The target is an ssDNA binding protein.

Target sequence: MASRRSVYRISRWTLSTATFMRTVKILSDHEENDKKSFLEKLLDSWEADAEIGNDLSSEQRRISKLHSKYFNQLIRVNMRLSELEDELEEAETKESLYLKGRAHEDEYKRRPHNLIINTKDELNLYLNANIPIRTLRKRVRSAKDSKAALEEILKQINTRSFRINGILDNEKFKAGLNK

Starting minibinder: MELDFSKPKDQNLMFYSLAGLVEFHLRGYSESEVVDGYLDIKESLDKSKGAGEGLKEILDTVWEFILENPNPDSDSAAEFVSDNVFAKFEKLIN

Every structure and binding outcome here comes from computation, and none has been measured.

## Variant 1: positions 9 and 67

Do the binder swaps Lys9→Glu and Leu67→Val leave predicted affinity intact?

Result: No, it drops sharply, and the starting design remains the incumbent. Lys9, in helix 1, grazes the target's Glu122 and Tyr126, while Leu67, in helix 3, rests against its Arg22 and makes a backbone hydrogen bond there. The variant has no reliable pose. Glutamate may repel Glu122, or valine may be too short, but the paired swaps leave the cause open.

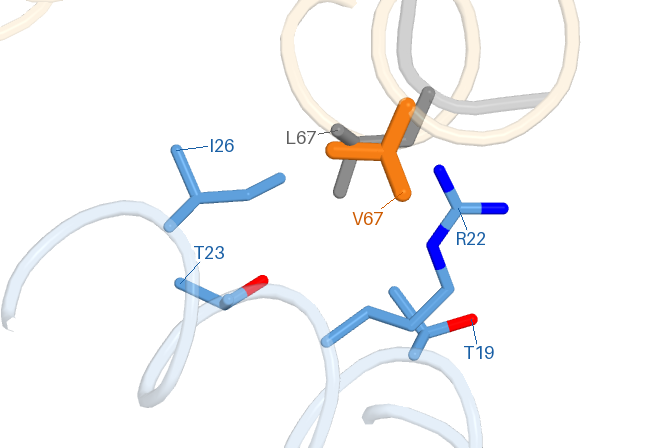
Leu67→Val beside the target's Thr19, Arg22, Thr23 and Ile26, with the old side chain gray, the new one orange and target residues blue. Throughout, dashed lines are the polar contacts of just the one model drawn; a bond that most other predictions lack is treated as absent in the text.

## Variant 2: position 15

Phe15→Met: good idea or bad idea for predicted binding?

Result: Bad idea; it falls steeply, and the model cannot place the binder with confidence. Phe15, in helix 1, has no consistent contact with the target, so contacts don't explain the loss.

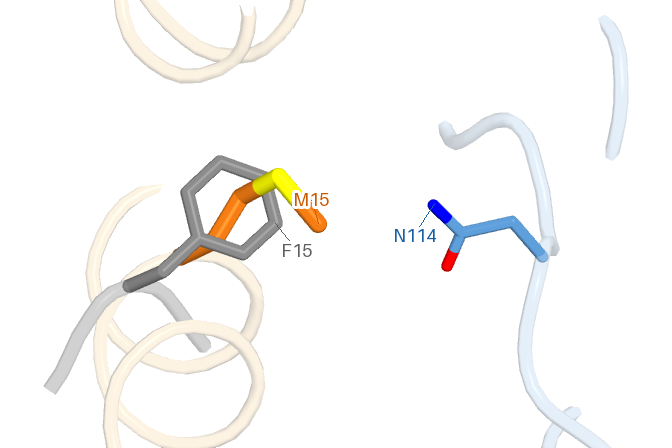
Phe15→Met near the target's Asn114.

## Variant 3: position 15

If the Phe15→Leu variant were made, would it be expected to lose grip?

Result: No, its predicted grip stays about the same, and the incumbent stands. Like phenylalanine, leucine finds no lasting partner. Elsewhere, binder Glu57 meets target Trp13, while binder Lys42 loses its hydrogen bond to target Ser11. An aromatic ring seems unnecessary here.

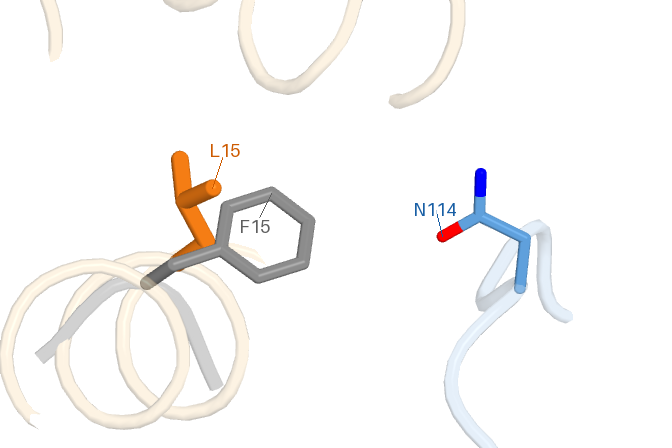
Phe15→Leu near the target's Asn114.

## Variant 4: position 16

Is Tyr16→Phe predicted to enhance affinity, reduce it, or be neutral?

Result: Strongly affinity-reducing in the model, with no trustworthy pose. Tyr16, in helix 1, nestles among the target's Leu99, Tyr126, Ala129 and Asn130 and hydrogen-bonds to Glu95 and Asn130. Phenylalanine keeps the ring and lacks only the hydroxyl, suggesting that this group's hydrogen bonding anchors the binder.

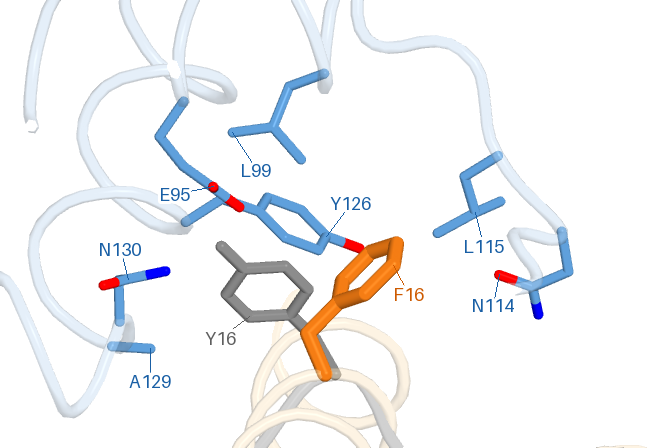
Tyr16→Phe, laid onto the earlier design's pose, among target residues including Glu95, Leu99, Tyr126 and Asn130.

## Variant 5: position 78

Does Ala78→Thr preserve predicted affinity?

Result: Yes, it is essentially intact, and the incumbent stays. Ala78, in helix 4, leans on the target's Pro112, whereas threonine only brushes Arg110. Binder Val81 also leaves Pro112, so these two contacts appear dispensable.

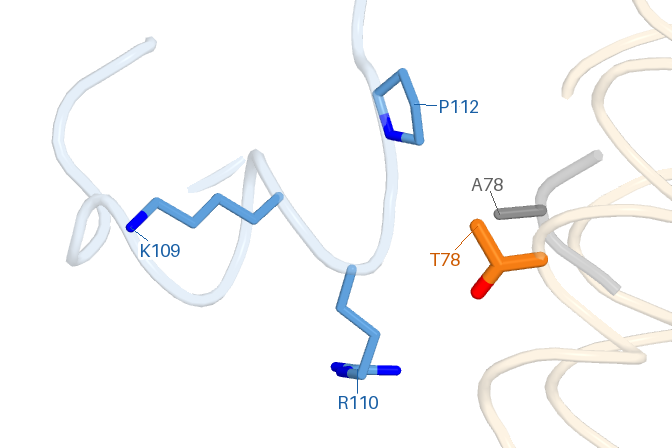
Ala78→Thr beside the target's Lys109, Arg110 and Pro112.

## Variant 6: position 17

Is Ser17→Met a good or bad idea for modelled binding?

Result: Good idea; predicted affinity rises, and this becomes the incumbent. Ser17, in helix 1, hardly reaches the target's Ala129 and Ile131, while the longer methionine settles against Ala129. That reach plausibly outweighs the contacts lost elsewhere: binder Leu21, Lys42 and Phe86 part from target Ile131, Ser11 and His113, respectively.

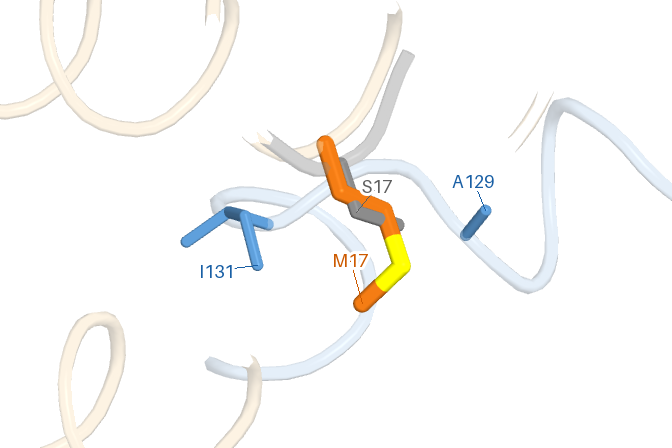
Ser17→Met beside the target's Ala129 and Ile131.

## Variant 7: positions 9 and 23

Would Lys9→Glu with Glu23→Leu loosen the predicted grip?

Result: Yes, greatly, so neither swap is kept. Glu23, in helix 1, forms a salt bridge with the target's Arg110 and touches Arg111. Leucine cannot pair with that charge, and no dependable pose emerges. Lys9→Glu, near target Glu122, is shared with variant 1, making it a suspect too, though it is not isolated.

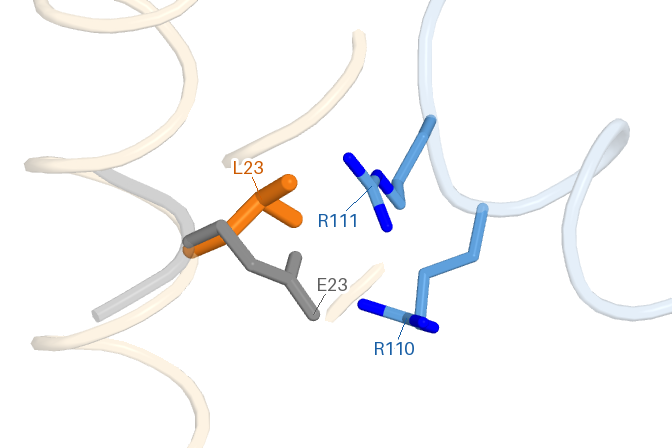
Glu23→Leu, laid onto the earlier design's pose, beside the target's Arg110 and Arg111.

## Variant 8: position 74

How does the model classify Ser74→Ala: affinity-enhancing, affinity-reducing or neutral?

Result: Neutral in the prediction, so the incumbent holds. Ser74, in helix 4, skims the target's Arg110. Alanine sits more firmly against it, but the small contact appears to add little.

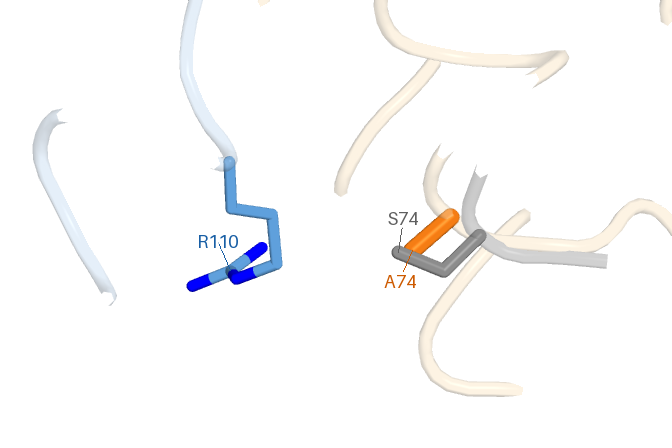
Ser74→Ala beside the target's Arg110.

## Variant 9: positions 39 and 74

Does computed affinity survive Leu39→Met together with Ser74→Trp?

Result: Yes, it is about level, and the incumbent stays. In helix 2, methionine turns leucine's glancing contact with the target's Leu27 and His30 into closer packing against Leu27. Tryptophan lies against target Arg110, and binder Glu23 shifts its salt bridge from Arg110 to Arg111. Binder Arg27 also moves away from the like-charged Arg110. The rearrangement brings no clear net gain.

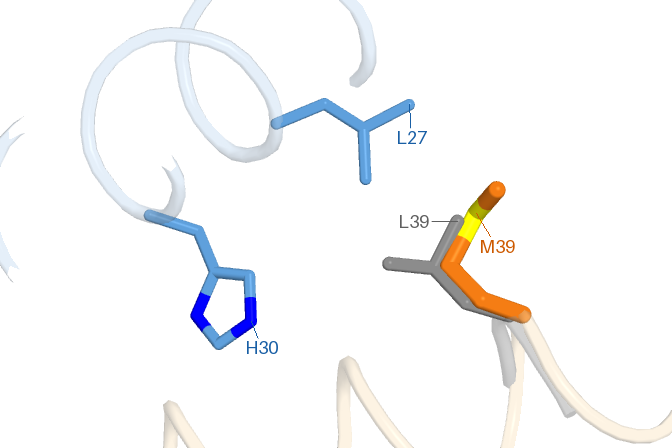
Leu39→Met beside the target's Leu27 and His30.

## Variant 10: position 15

Phe15→His: good or bad for predicted binding?

Result: Neither, really; it holds steady, and the swap is not kept. In the current incumbent, Phe15 touches the target's Asn114. Histidine gives up that contact, while binder Phe86 gains one with target Pro112. With leucine also tolerated, methionine's earlier loss remains unexplained.

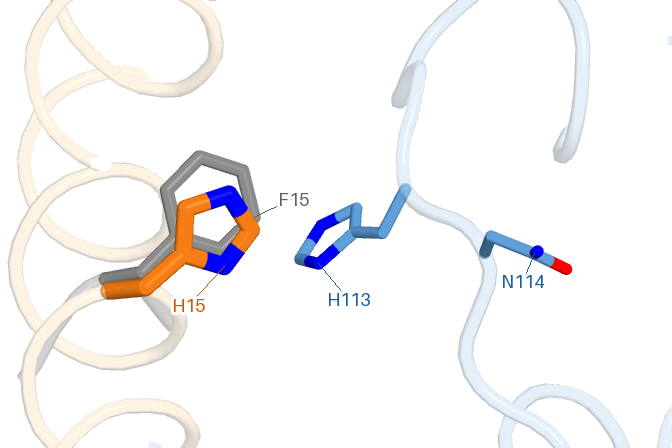
Phe15→His near the target's His113 and Asn114.

## Variant 11: positions 20 and 35

With Gly20→Ala and Val35→Lys, would the binder be expected to lose grip?

Result: Yes, its predicted grip loosens badly, and both swaps are dropped. Gly20, in helix 1, lies just within reach of the target's Ile131, and alanine grazes Asn130, Ile131 and Pro132. Val35, in helix 2, rests against target His30, but lysine finds no stable partner.

The pose shifts: binder Tyr16 leaves target Ala129, and binder Asp36 and Asp60 lose hydrogen bonds to target His30 and Thr14. Crowding at position 20, a charge at 35, or both could be responsible.

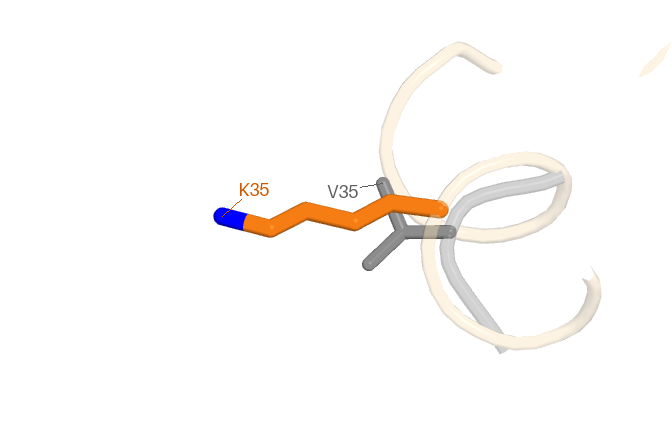
Val35→Lys, with the old binder laid onto the new pose and no target residue close enough to draw.

## Variant 12: position 53

Is Glu53→Lys enhancing, reducing or neutral for computed affinity?

Result: Neutral by prediction, leaving the incumbent in place. Both side chains, in helix 3, only skim the target's Trp13, which may be why reversing the charge matters so little.

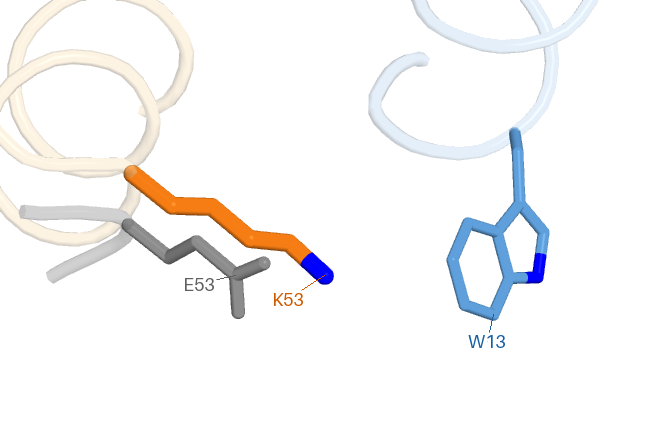
Glu53→Lys near the target's Trp13.

## Variant 13: position 17

Does Met17→Gln leave modelled affinity intact?

Result: Yes, it is roughly unchanged, and methionine stays. Glutamine retains the contact with the target's Ala129, hydrogen-bonds to its backbone and reaches Ile131, though binder Asp60 loses its hydrogen bond to target Thr14. Since a polar side chain of similar length serves as well, reach may matter more here than hydrophobicity.

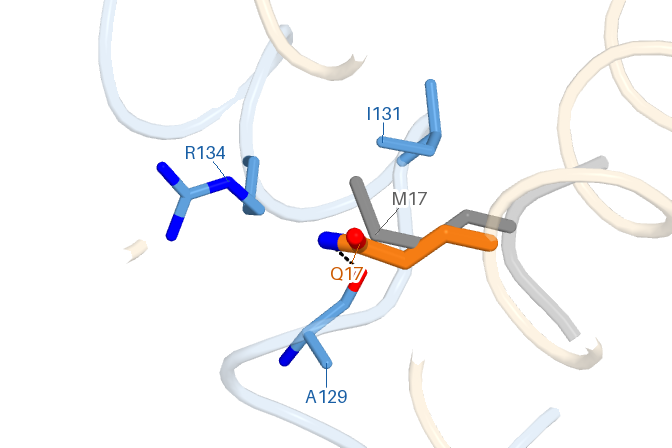
Met17→Gln beside the target's Ala129, Ile131 and Arg134.

## Variant 14: position 36

Asp36→Glu: a good move or a bad one for predicted binding?

Result: Neither; it hardly moves, and the incumbent remains. Asp36, in helix 2, hydrogen-bonds to the target's His30 but sits near its negatively charged Asp34. Glutamate keeps the bond, adds packing against His30 and avoids the close like charge. Either acid seems sufficient.

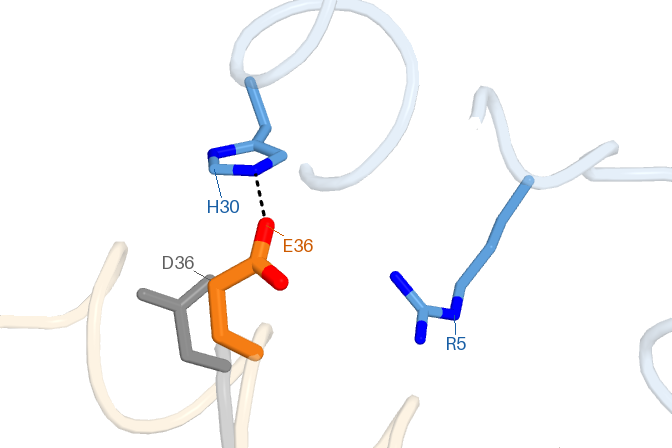
Asp36→Glu near the target's Arg5 and His30.

## Variant 15: positions 24 and 35

Would Phe24→Leu with Val35→Ile weaken the predicted grip?

Result: No, it tightens greatly, and this variant becomes the incumbent. In helix 1, leucine keeps phenylalanine's contacts with the target's Ile131, Pro132 and Thr135. In helix 2, isoleucine keeps valine's contact with target His30 and extends to Ile26. Binder Glu23 trades packing against target Arg111 for Pro132, and binder Tyr29 meets target Thr135.

The smaller leucine may let the surfaces settle together, while isoleucine may fill a hydrophobic gap. Neither swap can be credited alone.

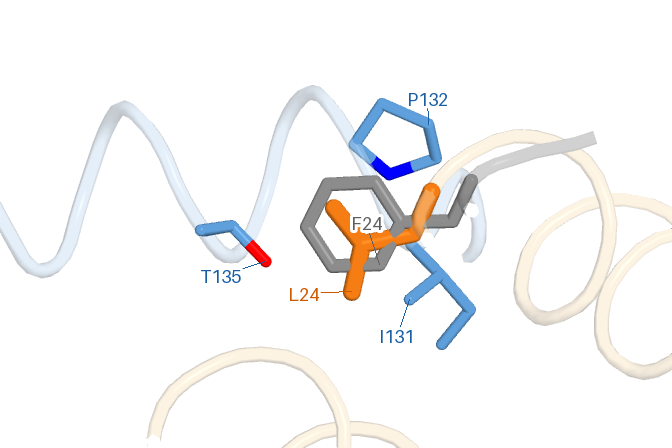
Phe24→Leu beside the target's Ile131, Pro132 and Thr135.

## The final design

The best design carries Ser17→Met, Phe24→Leu and Val35→Ile. It is predicted to bind far better than the start, with a confidently modelled interface.

Final sequence: MELDFSKPKDQNLMFYMLAGLVELHLRGYSESEVIDGYLDIKESLDKSKGAGEGLKEILDTVWEFILENPNPDSDSAAEFVSDNVFAKFEKLIN

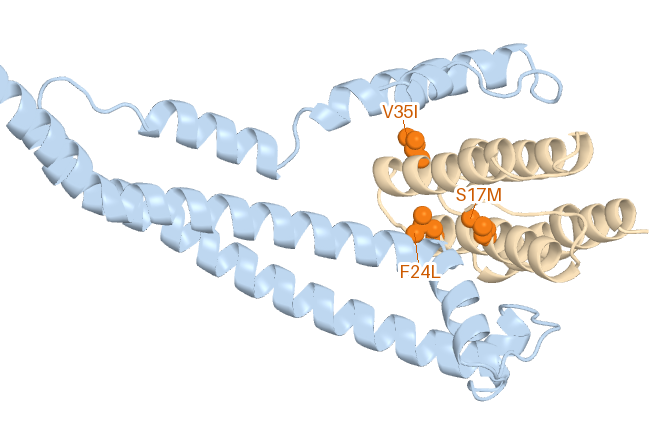
The final complex, with the target pale blue, the binder pale orange and the side chains that differ from the start as orange spheres.

## What this target wants

The predictions favor tyrosine at binder position 16, hydrogen-bonding to target Glu95 and Asn130, and a long side chain at 17, methionine or glutamine, reaching target Ala129. They also favor pairing Leu24, against the target's Ile131–Pro132–Thr135 patch, with Ile35, against its Ile26 and His30.

Around these, the modelled binder's acidic Glu23, Glu33 and Asp40 pair with target Arg110, Arg139 and Arg134/Lys138, respectively, and either acid at 36 bonds to His30. Binder Asp60, Trp63 and Leu67 hold target Thr14, Thr23 and Arg22. Of these supporting residues, only Asp36 is swapped on its own. Binder positions 53, 74 and 78 tolerate the swaps tried.

The predictions argue against removing Tyr16's hydroxyl, placing methionine at 15, combining Glu9 with Val67 or Leu23, and combining Ala20 with Lys35.